User: How can a nanobody grip a surface where greasy side chains sit among charged ones? The target is a Rap1a/Tai family immunity protein from Nitrobacteraceae, possibly a single domain.

Target sequence: MSEESARAFLQGYCAGLVVGLRYMYDDACVPDGATPNQVLRVVVQYIDSRPARLHEDFRILALEAMKQSWPCNR

Starting nanobody: QVQLVESGGGSVQPGESLRLSCQASGRNSYPDIVAWYRQAPGKQRELVARIAGRLLIDYGDSAWGRFTISRDNTRNTVYLQMTSLNVEDTAVYYCNGRVLPTPDIPESGDYWGRGTQVTVSS

The predicted pose of the binder on its target:
Amino acid sequence: MSEESARAFLQGYCAGLVVGLRYMYDDACVPDGATPNQVLRVVVQYIDSRPARLHEDFRILALEAMKQSWPCNR
Amino acid sequence: QVQLVESGGGSVQPGESLRLSCQASGRNSYPDIVAWYRQAPGKQRELVARIAGRLLIDYGDSAWGRFTISRDNTRNTVYLQMTSLNVEDTAVYYCNGRVLPTPDIPESGDYWGRGTQVTVSS
């Protein structure tokens, strides 16, 4: 598998995971217009800035990232 | 500060059902992730079920197919419906709540209830 094909596959897998998490986790208020790729970029940036936490469950870090960027207002 | 109070434990016979409740109270937010753990005497505490939001659910191996976790946002309560109970389900069941940080509330929190005893015996 070429590096380009491997990178595209991993990006697709991660975007699909984020779409699933966004659908299942309704306690963050991600804007309707936010694309899966935009949400993925937010999640990746959050995780990459916290290398000491890379051993933690990706799903939990992603929920944290979404809630950080798009909290639901009171 | 979040306070978690478990209820619904008790003694039942094998094959019967129980419904555990974990009610959260406190200043400003219901926990983002709520889980049930159990600990039998002489064993390590193990995950039974976990729920985040309404639909993100994980089950431990011992619970899969028999137990159902659910969340009622209007009552700040998470339930564990346990069916087809057997003697190996005897344990103290603990509710755990995790609060994820937001810009407005930057502290995360990890809260435990005191536990509720479930005993299954003939």

Reply: It has to bury nonpolar surface without stranding charges away from water. The target's helices present L21, M24, I60 and L63 alongside R59, E64 and K67, while a loop carries Y25, D26 and D27. Numbering is sequential along each chain, not by an antibody scheme. Every structure and outcome here is computed, with no assay behind it.

User: What do the binder swaps G53S and I57T do to affinity?

Reply: They lower predicted affinity, and no reliable pose emerges. In CDR2, G53 only grazes the target's Y25, D26 and D27, and I57 has no consistent partner. Glycine may permit a tight backbone turn, but either swap could be responsible.

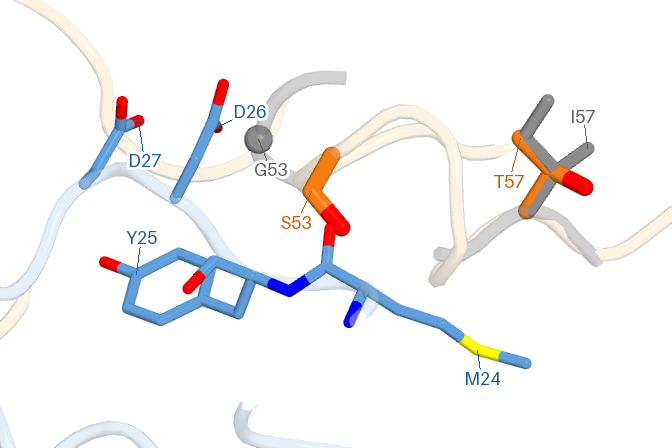
G53S and I57T laid onto the earlier pose near target M24 to D27, with old side chains gray, new ones orange and target residues blue. Each close-up shows one of several predicted models, with close polar atoms joined by dashes; the text counts only contacts that most of the models share.

User: I only have budget for improvements. Does G53P with L55G qualify?

Reply: It doesn't; predicted binding falls, and the pose is uncertain. The binder's L55 rests against target Y23 and M24, with a backbone hydrogen bond to M24. Glycine removes that side chain while proline restricts the backbone, and either could unsettle CDR2.

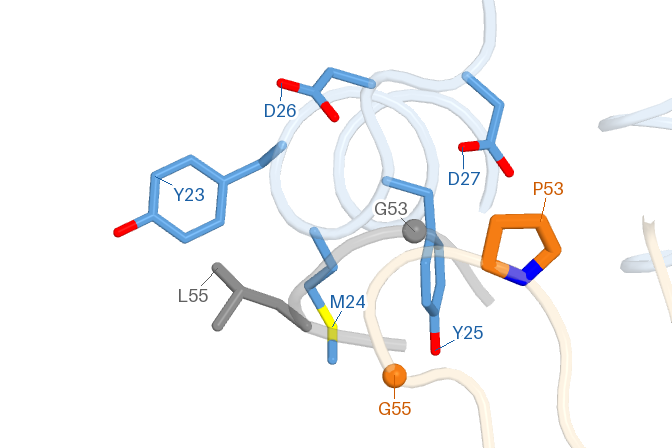
G53P and L55G beside target residues Y23 to D27.

User: Does L56H hold the target more firmly than the best design so far?

Reply: No, about as firmly in the prediction, so it isn't kept. The binder's L56 touches target L21, M24 and L63, whereas histidine finds no lasting contact. CDR2 also loses backbone hydrogen bonds to the target's M24 and D26 and gains one to R59. That rearrangement may compensate, but the contacts don't really explain the tie.

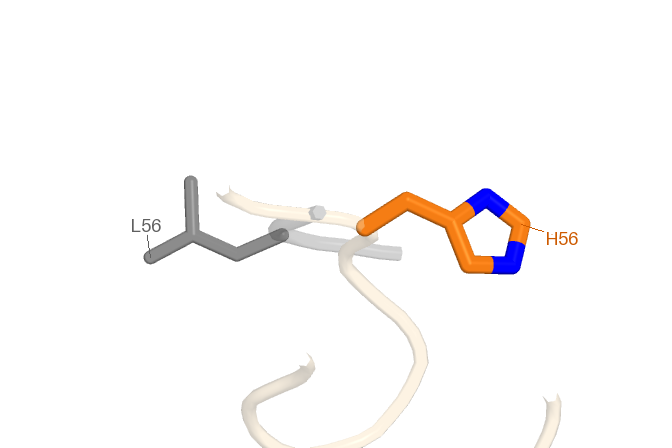
L56H, with the old binder laid onto the new pose and no target residue close enough to draw.

User: Would you expect I33T with R98L to help engagement?

Reply: No, the pair is predicted to hinder it, leaving no trustworthy pose. I33 in CDR1 leans on the target's I60, which R98 in CDR3 just brushes. Smaller, more polar threonine may cover I60 poorly, though its effect isn't isolated.

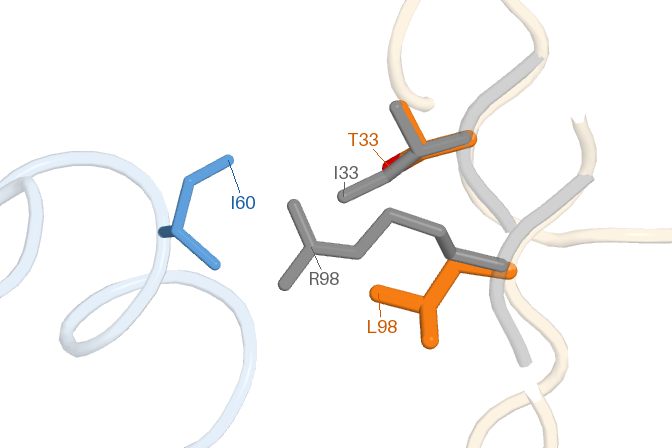
I33T and R98L laid onto the earlier pose beside target I60.

User: Which binds more tightly, D32S with L100A or the best design so far?

Reply: The best design so far, by prediction; the variant can't be placed with confidence. The binder's D32 forms a salt bridge with target K67 and a hydrogen bond with Y25, while L100 lies against L63 and E64. Losing either the charge or the nonpolar bulk could account for this.

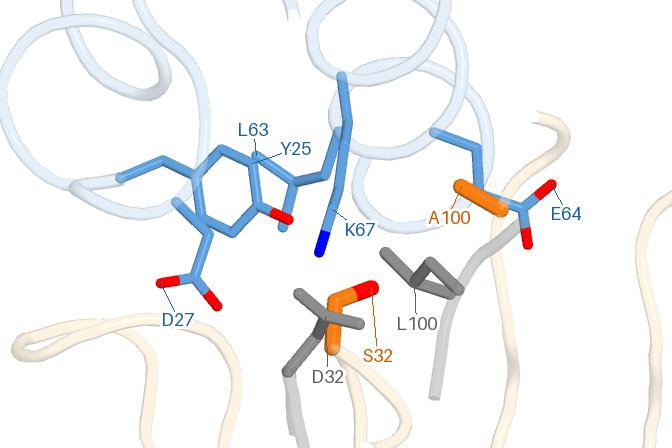
D32S and L100A among target Y25, D27, L63, E64 and K67.

User: What do L100Q and P103V do to affinity?

Reply: Predicted affinity drops, with no dependable pose. Glutamine brings a polar amide to the target's L63, and valine replaces a rigid proline that meets the target's Q68 and P71. Either might loosen CDR3.

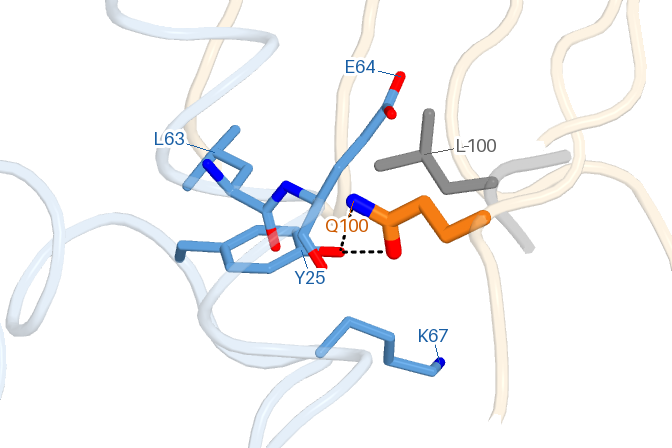
L100Q near target Y25, L63, E64 and K67.

User: Does L100F earn a place in my budget?

Reply: It does; predicted binding rises, and the swap is kept. Phenylalanine retains leucine's contacts with target L63 and E64 and extends to Y25, I60 and K67. Its broad ring probably covers more nonpolar surface, including the carbon stems of the charged residues. The binder's R75 also gains a salt bridge to target D27.

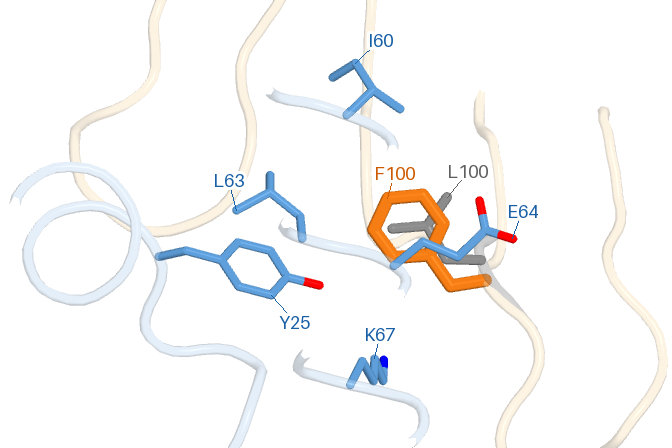
L100F with target Y25, I60, L63, E64 and K67.

User: Is the target held more firmly with P31L and L56W?

Reply: Yes, more firmly in the model, and both carry forward. The binder's W56 keeps target L21, M24 and L63, adds R59 and I60, and makes a backbone hydrogen bond to M24. Position 31 has no regular contact before or after, which points to the large indole ring. However, the neighbouring Y30 gains a hydrogen bond to target D27, so P31L may help by reshaping CDR1.

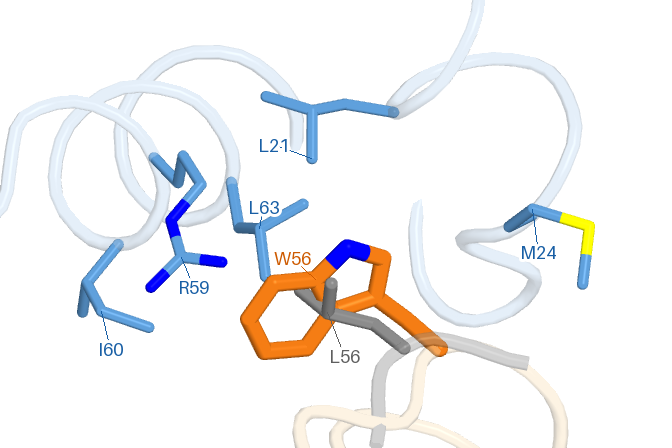
L56W with target L21, M24, R59, I60 and L63.

User: Should R54M with L55R help engagement?

Reply: Predicted engagement seems unaffected, so neither is kept. Methionine gives up the salt bridge to target D26 but retains the backbone hydrogen bond. The binder's R55 still lies against target M24 and adds a hydrogen bond to the Y23 backbone. The loss and gain may cancel.

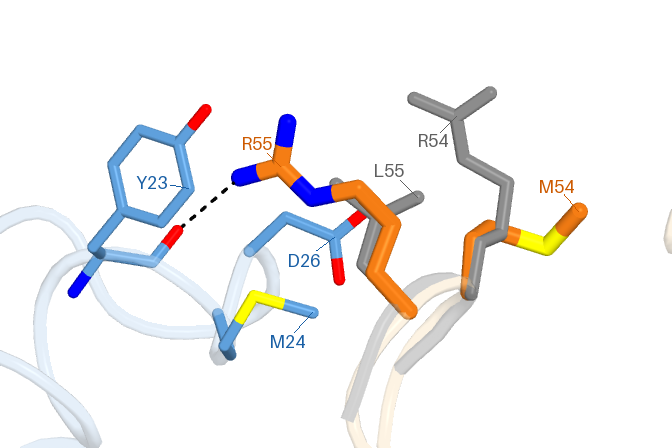
R54M and L55R beside target Y23, M24 and D26.

User: Compare D58N plus F100N with the best design so far: which binds more tightly?

Reply: The best design so far, by a wide predicted margin. Neutral N58 loses the salt bridge to target R59. Small, polar N100 keeps only the target's E64, abandoning I60, L63 and K67. An ion pair and nonpolar cover vanish together, so their shares are unknown.

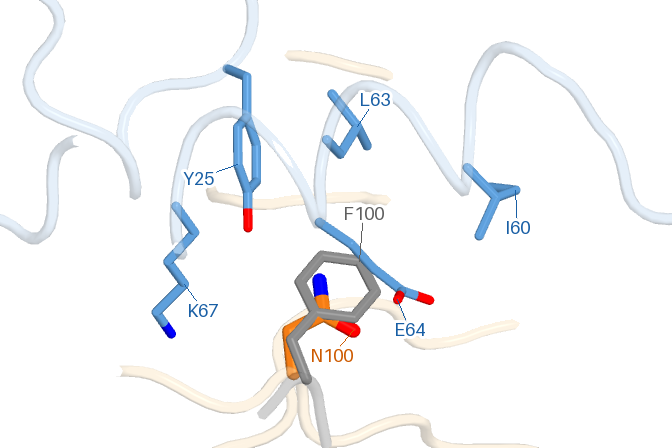
F100N near target Y25, I60, L63, E64 and K67.

User: What do L55R and F100Y do to affinity?

Reply: They lower it in the prediction. The binder's R55 again meets target M24 and the Y23 backbone, while Y100 keeps L63 and E64 but loses I60 and K67. Since L55R appears earlier in a neutral pair, suspicion falls on tyrosine, whose hydroxyl may be costly to bury.

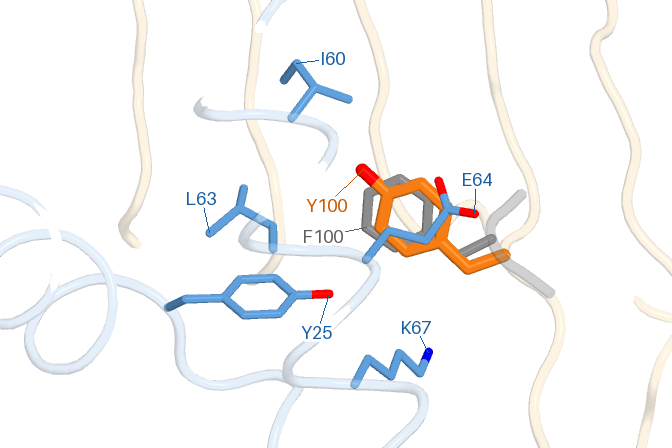
F100Y near target Y25, I60, L63, E64 and K67.

User: Are D32E and G53Y worth my budget?

Reply: No; predicted binding goes down. The binder's E32 keeps the salt bridge to target K67 and adds a hydrogen bond to Y25. Its Y53 presses on Y25 and D27 and hydrogen-bonds to D26. Meanwhile, binder Y30 loses D27 and A52 loses Y25, so the new bulk may displace better contacts.

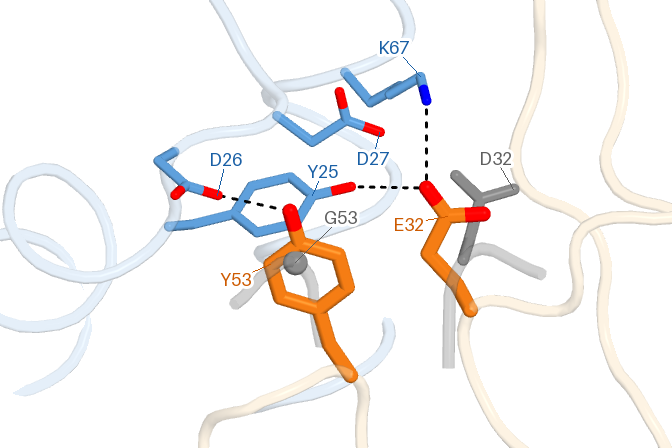
D32E and G53Y with target Y25, D26, D27 and K67.

User: Do L55Y and G109S give a firmer hold?

Reply: Yes, the modelled hold is firmer, and both stay. Tyrosine keeps leucine's contact with target M24 and also reaches D26, plausibly suiting a border between nonpolar and polar surface. Position 109 in CDR3 has no persistent contact either way, though an indirect effect is possible.

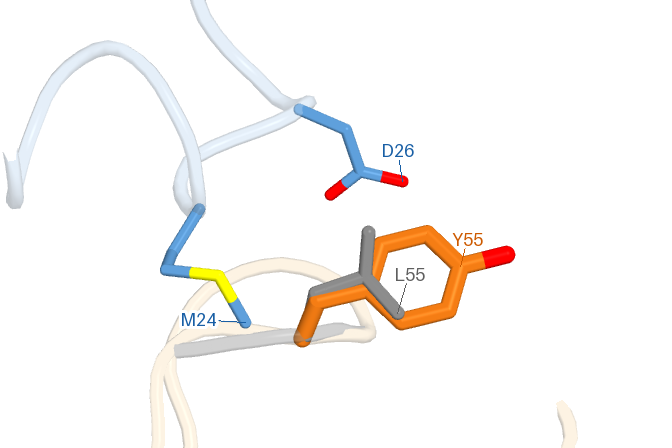
L55Y beside target M24 and D26.

User: Would you expect W56L with F100L to help?

Reply: No, they should hinder engagement severely, according to the prediction. The binder's L56 touches target L21, M24, Y25 and L63 but loses R59, I60 and the backbone bond to M24. Position 100 meets L63 and E64 with either side chain. The contacts implicate position 56, although this also undoes L100F, a predicted gain by itself.

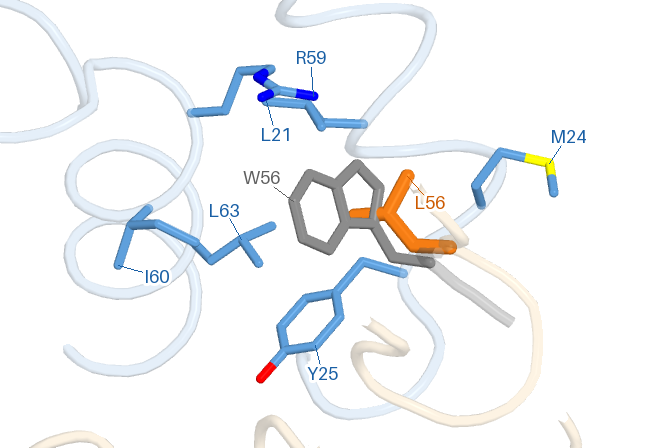
W56L among target L21, M24, Y25, R59, I60 and L63.

User: Which is tighter, Y30L with P101Y or the best design so far?

Reply: The best design so far is predicted to be tighter. Leucine loses the hydrogen bond and packing that binder Y30 offers target D27. Y101 trades proline's contact with target E64 for a backbone hydrogen bond to Q68, which apparently doesn't make up for the losses.

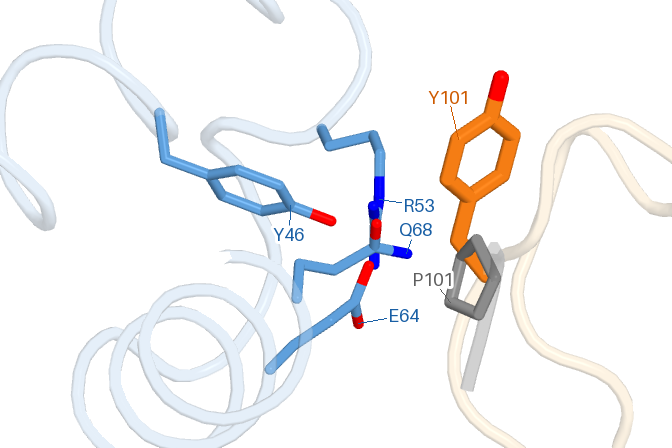
P101Y near target Y46, R53, E64 and Q68.

User: What does W56E do to affinity?

Reply: It lowers predicted affinity sharply, and no credible pose remains. The binder loses the ring spanning target L21, M24, I60 and L63. Because histidine is tolerated here in an earlier background, the trouble may be putting a negative charge against that greasy patch as well as removing the ring.

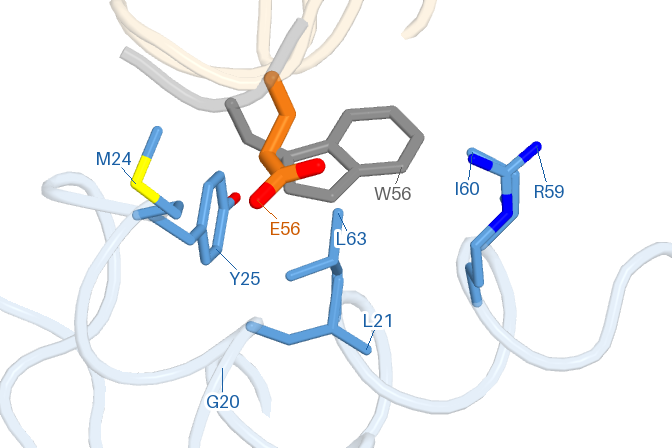
W56E near target L21, M24, Y25, R59, I60 and L63.

User: Do G53Y, R54N and R98Y together qualify for my budget?

Reply: They don't; predicted binding falls steeply, and the pose is unresolved. The swaps remove the binder's salt bridges from R54 to target D26 and from R98 to target E56, and again replace G53 with a bulky ring. No single cause can be picked out.

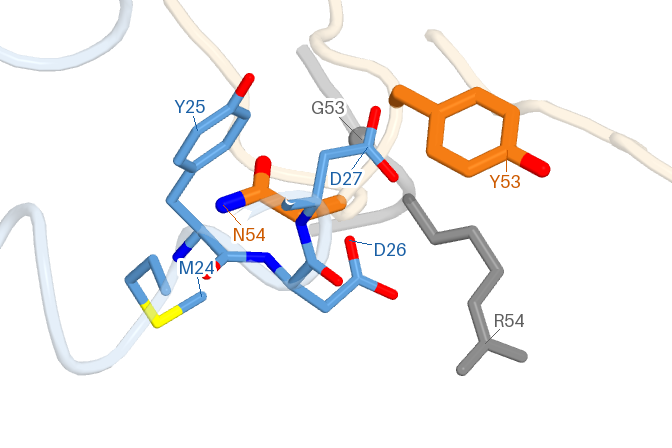
G53Y and R54N laid onto the earlier pose beside target M24 to D27.

User: Do I33L, R98K and D110S leave the target more firmly bound?

Reply: Yes, more firmly by prediction, and all are kept. The binder's L33 still touches target I60, and position 110 has no stable partner before or after. K98 loses arginine's salt bridge to target E56 but also its closeness to the target's positive R53. Relieved repulsion might help, but the contacts don't settle the cause.

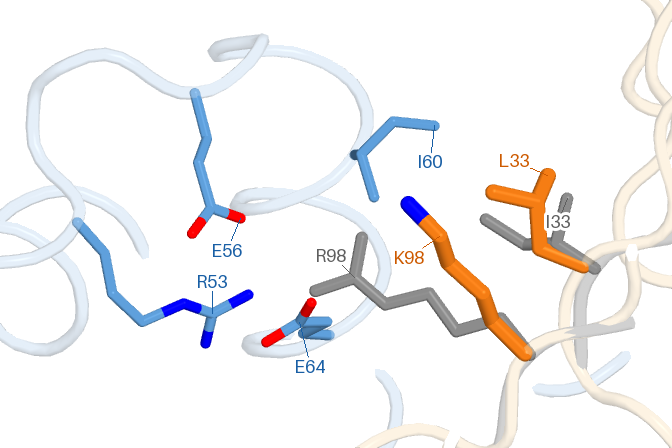
I33L and R98K near target R53, E56, I60 and E64.

User: Which design comes out best overall?

Reply: The one from that step, carrying P31L, I33L, L55Y, L56W, R98K, L100F, G109S and D110S. It is predicted to bind far better than the start, with a confidently modelled interface.

Final sequence: QVQLVESGGGSVQPGESLRLSCQASGRNSYLDLVAWYRQAPGKQRELVARIAGRYWIDYGDSAWGRFTISRDNTRNTVYLQMTSLNVEDTAVYYCNGKVFPTPDIPESSSYWGRGTQVTVSS

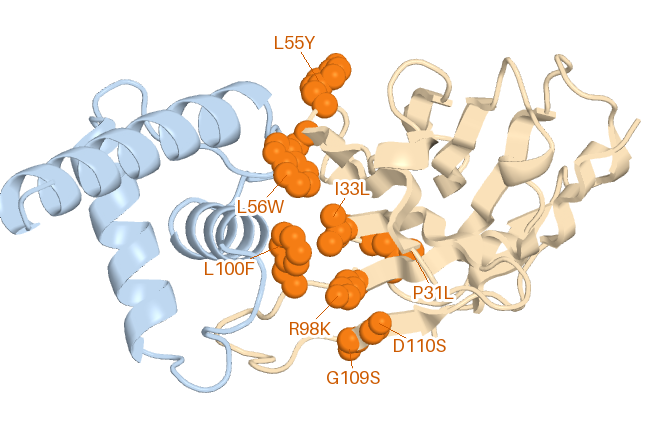
The final complex, with the target pale blue, the binder pale orange and side chains that differ from the start as orange spheres.

User: So what does this target want from a binder?

Reply: The predictions favor large, nonpolar aromatic rings at binder positions 56 and 100: tryptophan over target L21, M24, I60 and L63, and phenylalanine against I60, L63 and E64. Only phenylalanine's gain comes from a lone swap. An aliphatic residue at 33 also covers I60, and tyrosine at 55 spans M24 and D26.

Around that core, the favored design pairs binder Y30 with target D27, D32 with K67, R54 with D26, R50 with D57 and D58 with R59, although the R54 bridge may be replaceable. Its prolines at 101 and 103 meet the target's E64 and Q68.

The predictions argue most directly against glutamate at binder position 56. With less certainty, since these swaps come in combinations, they disfavor small or polar residues at 100, even tyrosine, and any of the tested replacements for glycine at 53.